User: A leucine in the last turn of a helix marks this site on ADP-ribose pyrophosphatase, with charged and aromatic side chains nearby. I have the target and an 83-residue minibinder.

Target: MTLRIKPRAASSAIVRNGDRLLLVRRINPPSKDMFAFPGGRAEEGETPDETALRELHEETGIIARRPQLFATYDLPTRDAKGVLTSHYFLSVFTVETDADPLVTVGDDAADAGWYTLAEIRLLPAPESVVECAERLLA

Starting binder: SREDVTREEVQKLMADFKKEHPELFKKDSKEGREAFREFIRILADGLDLESLGVDAKDYRKMSDKERASIIGRAVLERLAKRR

This is the structural model for those sequences.
């Protein structure tokens, strides 16, 4: 018997500057203290690309364009007892920005930084993030 | 010389670094975030034992706590120079 929780749509945005990608540290459950691309849940009526651009702007101040679907991930999460606690369908987009985009993360915003592939391999990050980084930077 | 590290080793070393410096890693402190990023950067560049003043044979005999302490000092020194 399979517990049925409908996947919630989520999107993230990959911003690349040279040999570095922009990552944020999650400060809220369920992925607290994990590093990921800027992103989050779709709002009602949003397409996946709209979600990616909105979340990128909310978390980093970056206004990007030309989102292109790069990867998708089916992400169930289970607790220690094996009970499904969340389920996301994640759409990951690459985006275009002006050269050297300014990251405007206020004191109260998510921690953001630029990381090389070597650094991303060592961060507490989901396999999806490391996989995307490998494809883009290796 | 340089020592490559695995993600698992980094997690262990970071845990020990945080335990040694609990006030630095209070939730959401900017200083803790900077220290974390510098820790990752030093390890991602390949741990340069010569710059730490440590022989490779001696380093390999160290406990995880001792290794974390040496790396943590390098982190704190680099951050202090930036301020």
């Amino acid at each position: 018997m399979t517990l049925r929780i409908k996947p919630r749509a989520a999107s993230s945005a990959i911003v690349r500057n040279g040999d570095r990608l922009l990552l944020v540290r999650r400060i809220n459950p369920p992925s607290k203290d994990m590093f990921a691309f800027p992103g989050g849940r779709a709002e009602e009526g949003e397409t996946p690309d709209e979600t990616a651009l909105r979340e990128l702007h909310e978390e980093t101040g970056i206004i990007a364009r030309r989102p292109q679907l790069f990867a998708t991930y089916d992400l169930p999460t289970r607790d220690a007892k094996g009970v499904l606690t969340s389920h996301y369908f994640l759409s990951v987009f690459t985006v275009e920005t002006d050269a050297d985009p300014l990251v405007t993360v206020g004191d109260d915003a998510a921690d953001a930084g630029w990381y090389t592939l070597a650094e991303i391999r060592l961060l507490p990050a989901p396999e999806s993030v490391v996989e995307c980084a490998e494809r883009l930077l290796a | 010389s340089r020592e490559d590290v695995t993600r698992e080793e980094v997690q262990k070393l970071m845990a020990d670094f945080k335990k040694e410096h609990p006030e630095l890693f209070k939730k959401d402190s900017k200083e803790g975030r900077e220290a974390f990023r510098e820790f990752i950067r030093i390890l991602a560049d390949g741990l340069d034992l010569e710059s730490l003043g440590v022989d490779a044979k001696d380093y390999r005999k160290m406990s995880d706590k001792e290794r974390a302490s040496i790396i943590g000092r390098a982190v704190l020194e680099r951050l202090a120079k930036r301020r």

How do they meet?

Model: That leucine is the target's Leu122, touched by Val5, Arg7 and Val10 near the binder's N-terminus. The binder's second helix lies against the target's Phe35, Asp111, Tyr115, Ala118, Glu119 and Leu123, while the binder's Asp28 forms a salt bridge with target Arg25. Every structure and outcome here is computed, so each statement about binding is a prediction, not a measurement.

User: Each trial mutates the best binder so far, the baseline. What happens with lysine 27 to leucine and lysine 30 to arginine? Neither lysine, in a loop and the second helix respectively, has a steady target contact.

Model: Binding probably deteriorates. Leu27 rests against target Arg25 and Asp33, with a backbone hydrogen bond to Arg25, while Arg30 makes no lasting contact. The binder's Asp28 and Arg37 lose their salt bridges, which may outweigh the gain.

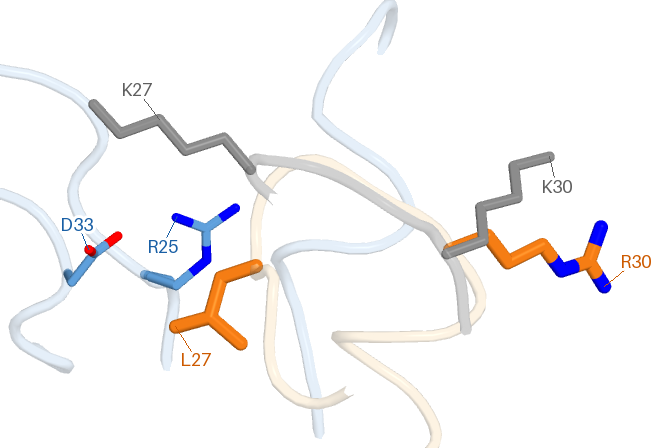
Lysine 27 to leucine and lysine 30 to arginine near target Arg25 and Asp33, with old side chains gray and overlaid on the new pose, new ones orange and target residues blue. Dashes in these pictures mark polar contacts in a single prediction; the text goes by what most predictions agree on, which may be fewer bonds.

User: Say whether arginine 33 to glutamate with phenylalanine 36 to glutamate raises binding. In the second helix, the arginine touches target Asp111, and the ring meets target Phe35 and Leu123.

Model: It doesn't; predicted binding falls sharply. Glu36 pairs with target Arg25, but Asp28 loses that partner, the aromatic packing disappears, and Glu33 puts negative charge beside Asp111. Either mutation could be costly.

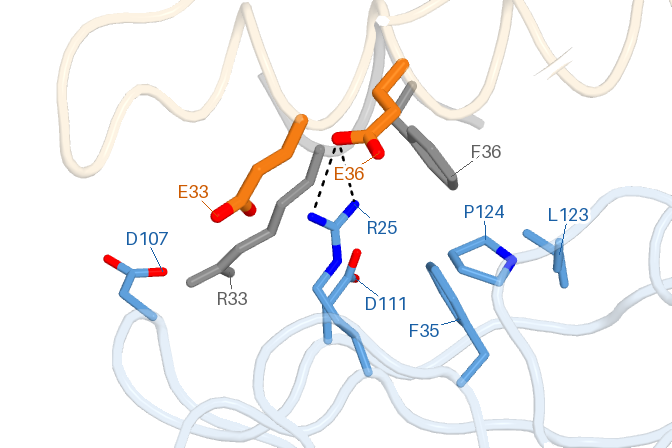
Arginine 33 and phenylalanine 36 to glutamate, with target Arg25, Phe35, Asp111 and Leu123.

User: True or false: with valine 10 to isoleucine and lysine 30 to methionine, the binder falls behind the baseline. The valine, in the first helix, sits against target Leu122.

Model: True, it is predicted to bind much less well. Ile10 still touches Leu122, Met30 finds no steady partner, and the binder's Arg7 and Arg33 even gain hydrogen bonds to the target backbone. The contacts don't explain the drop.

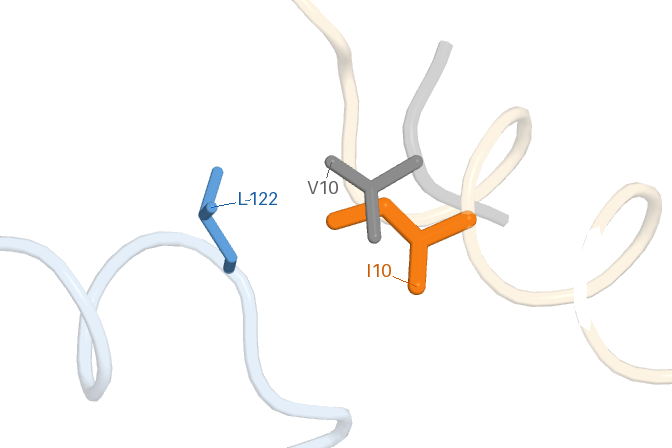
Valine 10 to isoleucine beside target Leu122.

User: Give a verdict on arginine 7 to glutamate with lysine 30 to leucine: tighter, looser or the same? From the first helix, the arginine touches target Leu122 and hydrogen-bonds to the backbone of Arg121 and Leu123.

Model: Much looser, as modelled. Glu7 lies against target Leu123 and Pro124 without those hydrogen bonds, and Leu30 has no stable contact. Glutamate cannot donate to backbone carbonyls as arginine does, a plausible cause, though the mutations aren't separated.

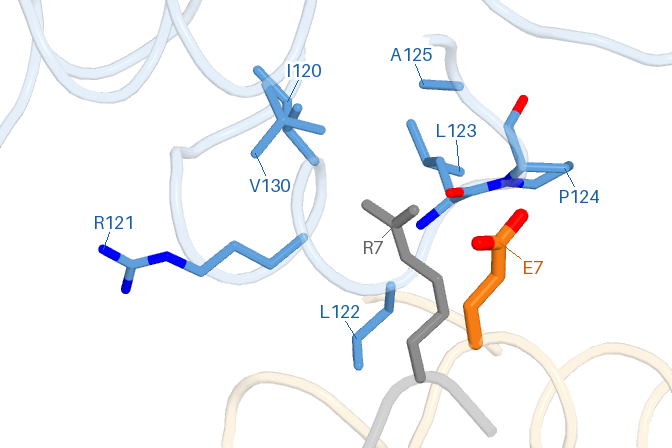
Arginine 7 to glutamate beside target Arg121, Leu122, Leu123 and Pro124.

User: With lysine 27 to phenylalanine alone, at that unengaged loop position, is binding tightened or loosened?

Model: Greatly loosened, by the look of the prediction. Phe27 leans on target Arg25, and the binder's Asp28 again loses its salt bridge there. The binder's Arg37 also leaves target Tyr115. A hydrophobic group here may disturb the neighboring contacts.

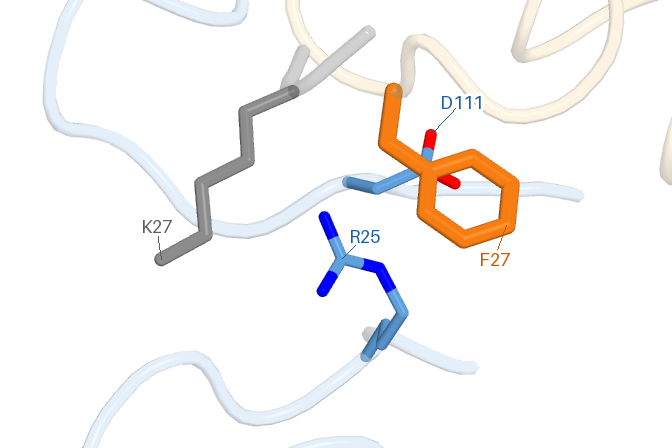
Lysine 27 to phenylalanine near target Arg25 and Asp111, with the old binder overlaid on the new pose.

User: What happens with lysine 27 to glutamine and alanine 44 to lysine? The alanine, in the second helix, nestles against target Ala118 and Glu119.

Model: Binding probably deteriorates badly. No reliable bound arrangement emerges, so the new contacts are unknown. Lysine may be too long for the alanine's space, but that is a guess.

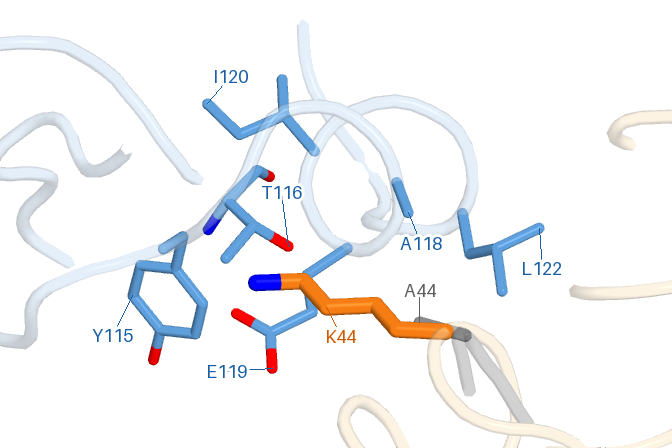
Alanine 44 to lysine near target Ala118 and Glu119, with the variant overlaid on the earlier pose.

User: Say whether arginine 33 to tyrosine with arginine 37 to lysine raises binding. Both arginines meet target Asp111; Arg37 forms a salt bridge with it and lies against target Tyr115.

Model: It doesn't; it lowers predicted binding. Tyr33 spreads across target Arg25, Phe35 and Asp111. Lys37 keeps the salt bridge but misses Tyr115, perhaps for want of arginine's flat guanidinium group. The bridge from the binder's Asp28 also goes, as does Arg7's packing against target Leu122.

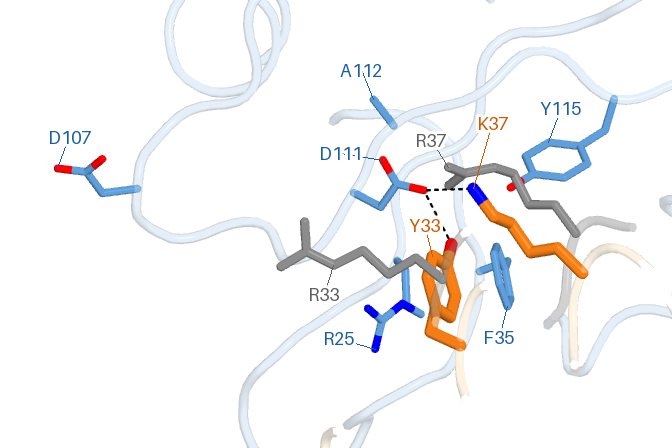
Arginine 33 to tyrosine and arginine 37 to lysine, with target Arg25, Phe35, Asp111 and Tyr115.

User: True or false: valine 10 to methionine with phenylalanine 36 to leucine weakens binding. The valine contacts target Leu122, and the ring target Phe35 and Leu123.

Model: True, and the predicted loss is large. Met10 stays on Leu122, but Leu36 touches target Arg25 instead of the hydrophobic pair. Leucine may be unable to span that patch, though methionine's length could also matter.

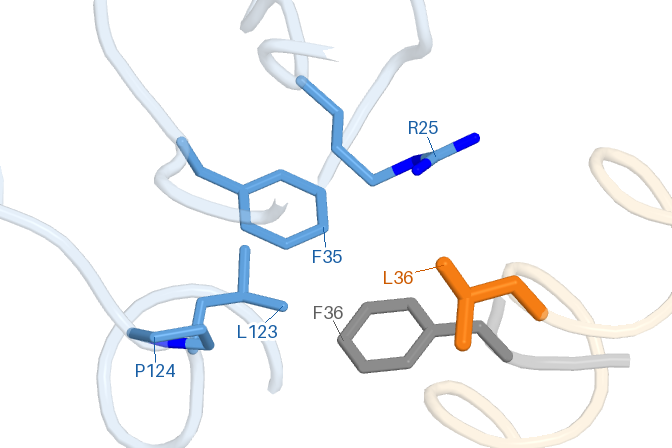
Phenylalanine 36 to leucine, with target Arg25, Phe35 and Leu123.

User: What is the verdict on isoleucine 40 to valine? This second-helix residue sits against target Glu119 and Leu123.

Model: Looser, in the prediction. Val40 keeps the same partners, but with one carbon fewer it probably fills the space less well.

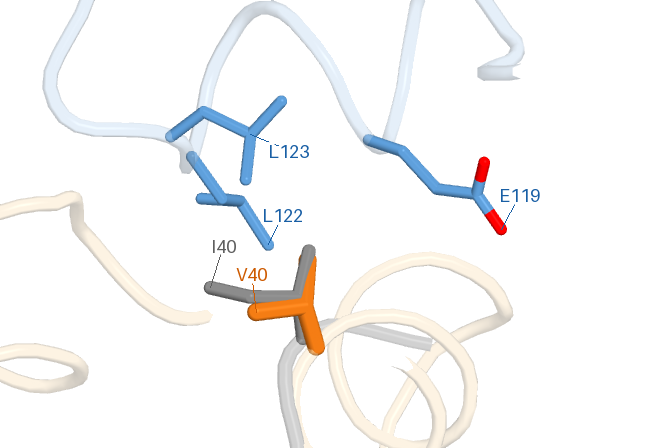
Isoleucine 40 to valine, with target Glu119, Leu122 and Leu123.

User: Does lysine 27 to glutamate, reversing the charge on that free loop residue, tighten or loosen binding?

Model: Seemingly neither; the prediction is about level, so the baseline keeps lysine. Glu27 has no steady contact either. The position appears to accept either charge more readily than a hydrophobic group that settles on target Arg25.

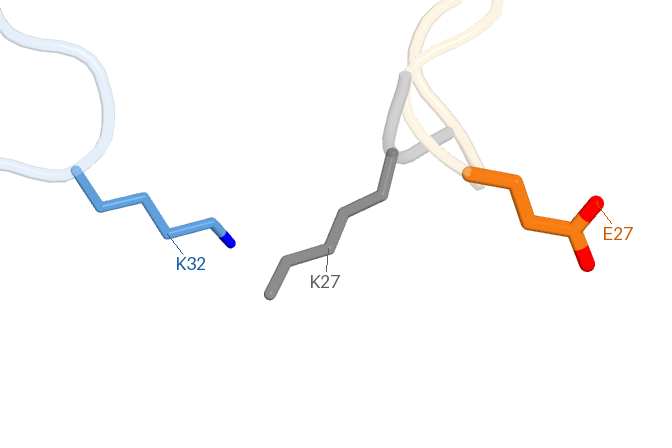
Lysine 27 to glutamate, with target Lys32.

User: What happens with arginine 33 to asparagine and isoleucine 40 to leucine? The arginine touches target Asp111, the isoleucine target Glu119 and Leu123.

Model: Binding probably improves, and both mutations enter the baseline. Asn33 hydrogen-bonds to target Arg25, Asp111 and the Ala110 backbone; its amide can both donate and accept, which suits oppositely charged neighbors. Leu40 keeps the old partners and adds target Tyr115, while the binder's Asp28 now touches Ala110. Neither mutation can take the credit alone.

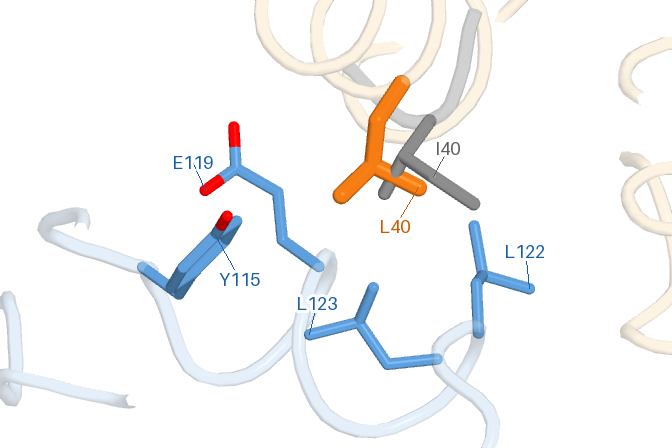
Isoleucine 40 to leucine, with target Tyr115, Glu119, Leu122 and Leu123.

User: Say whether asparagine 33 to aspartate raises binding, given the amide's bonds to target Arg25, Ala110 and Asp111.

Model: It doesn't; computed binding drops steeply. The binder's Asp33 gains a salt bridge with Arg25, but loses the bonds to Ala110 and Asp111 and faces Asp111's negative charge. The shape hardly changes, so repulsion and the missing donor are the likely causes.

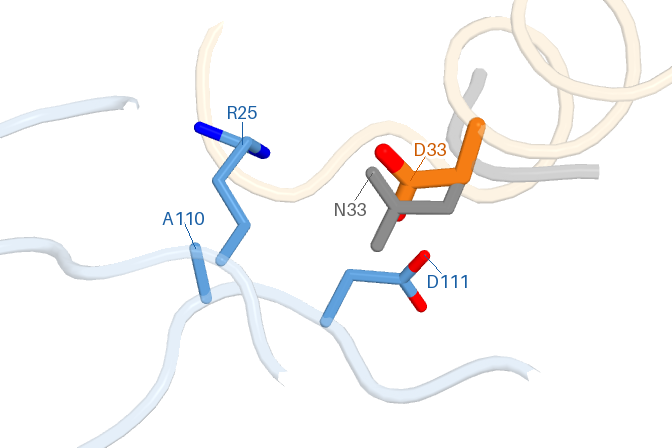
Asparagine 33 to aspartate, with target Arg25, Ala110 and Asp111.

User: True or false: valine 5 to isoleucine with leucine 40 to glutamine weakens binding. The valine, in a loop, now only grazes target Leu122; the leucine contacts target Tyr115, Glu119 and Leu123.

Model: True, it is expected to bind far less well, and the modelled placement is too uncertain to read contacts from. A polar amide in a largely hydrophobic spot is the likelier culprit, though this trial cannot show that.

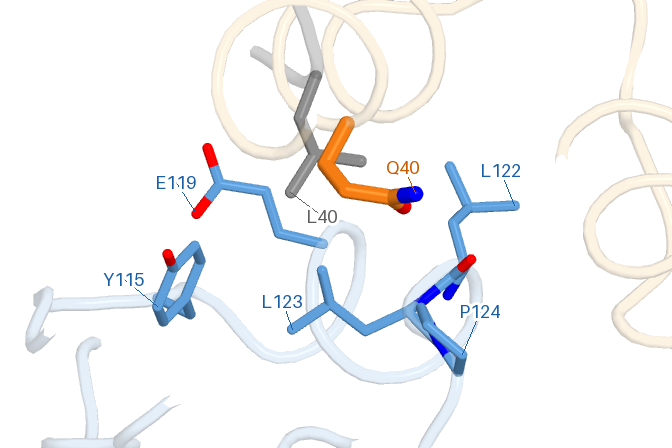
Leucine 40 to glutamine, with target Tyr115, Glu119, Leu122 and Leu123.

User: Give a verdict on arginine 7 to valine with arginine 37 to tryptophan. Arg7 bonds to the target backbone around Leu122, and Arg37 engages target Asp111 and Tyr115.

Model: Far looser, as predicted, with no dependable picture of the complex. Valine's side chain cannot hydrogen-bond and tryptophan cannot form a salt bridge, so both anchors are presumably lost.

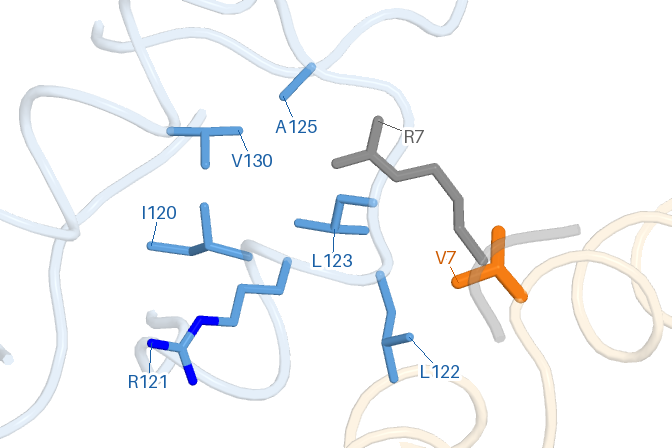
Arginine 7 to valine near target Arg121, Leu122 and Leu123, with the variant overlaid on the earlier pose.

User: With leucine 40 to histidine, where the leucine meets target Tyr115, Glu119 and Leu123, is binding tightened or loosened?

Model: Loosened a great deal, by the look of the model. His40 touches target Leu122 and Leu123 but leaves Tyr115 and Glu119. A flat, polar ring seems a poor substitute for an aliphatic side chain here.

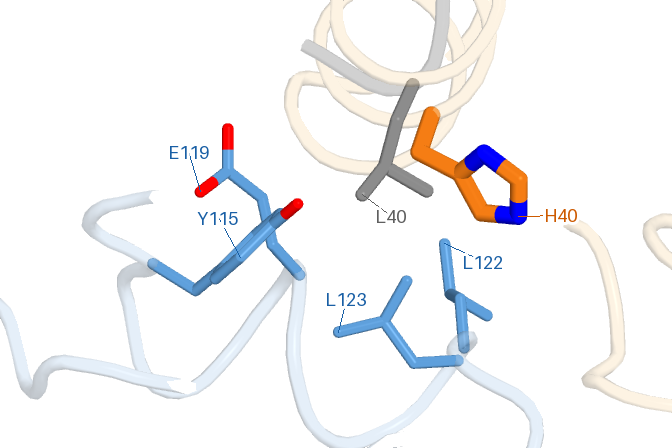
Leucine 40 to histidine, with target Tyr115, Glu119, Leu122 and Leu123.

User: What happens with valine 10 to alanine, at the first helix's contact with target Leu122?

Model: Binding probably improves, and alanine joins the baseline. Ala10 still touches Leu122, the binder's Leu40 now reaches it too, and the binder's Arg7 settles against target Arg121. A smaller side chain may let the helices sit closer. That fits the poor results with isoleucine and methionine, although both came with other mutations.

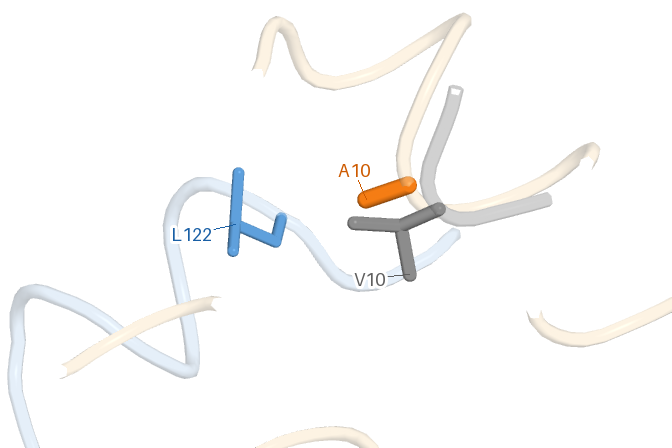
Valine 10 to alanine beside target Leu122.

User: Which design is best overall?

Model: The one carrying Ala10, Asn33 and Leu40. It is predicted to bind far better than the start, with a confidently modelled interface.

Final binder: SREDVTREEAQKLMADFKKEHPELFKKDSKEGNEAFREFLRILADGLDLESLGVDAKDYRKMSDKERASIIGRAVLERLAKRR

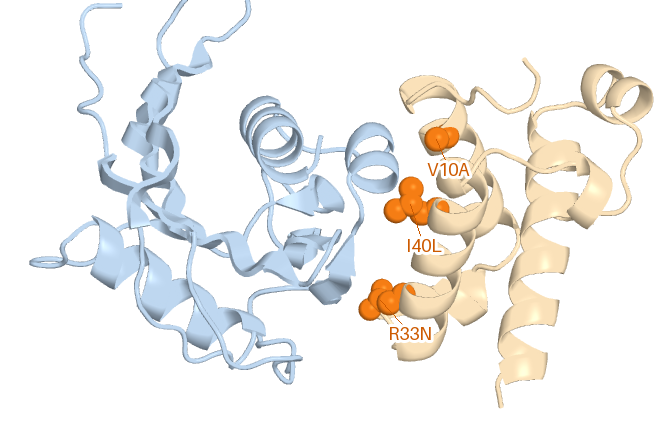
The whole final complex, with the target pale blue, the binder pale orange and side chains that differ from the start as orange spheres.

User: What does this target want from a binder?

Model: The predictions favor close hydrophobic packing around the target's Leu122 and Leu123, flanked by matched polar contacts. On the binder, that means a small residue at 10, leucine at 40 and phenylalanine at 36, probably with a small residue at 44 too. Arg7 and Gln11 hydrogen-bond to the target backbone there.

At binder position 33, a neutral amide suits the space between target Arg25 and Asp111. The favored designs also keep salt bridges from binder Asp28, Arg37 and Arg41 to target Arg25, Asp111 and Glu119, respectively.

The predictions argue against acids at 33, shorter or polar side chains at 40, and hydrophobic groups at 27. With less certainty, since those mutations come in pairs, they also discourage bulk at 10 or 44 and replacing Arg7, Phe36 or Arg37.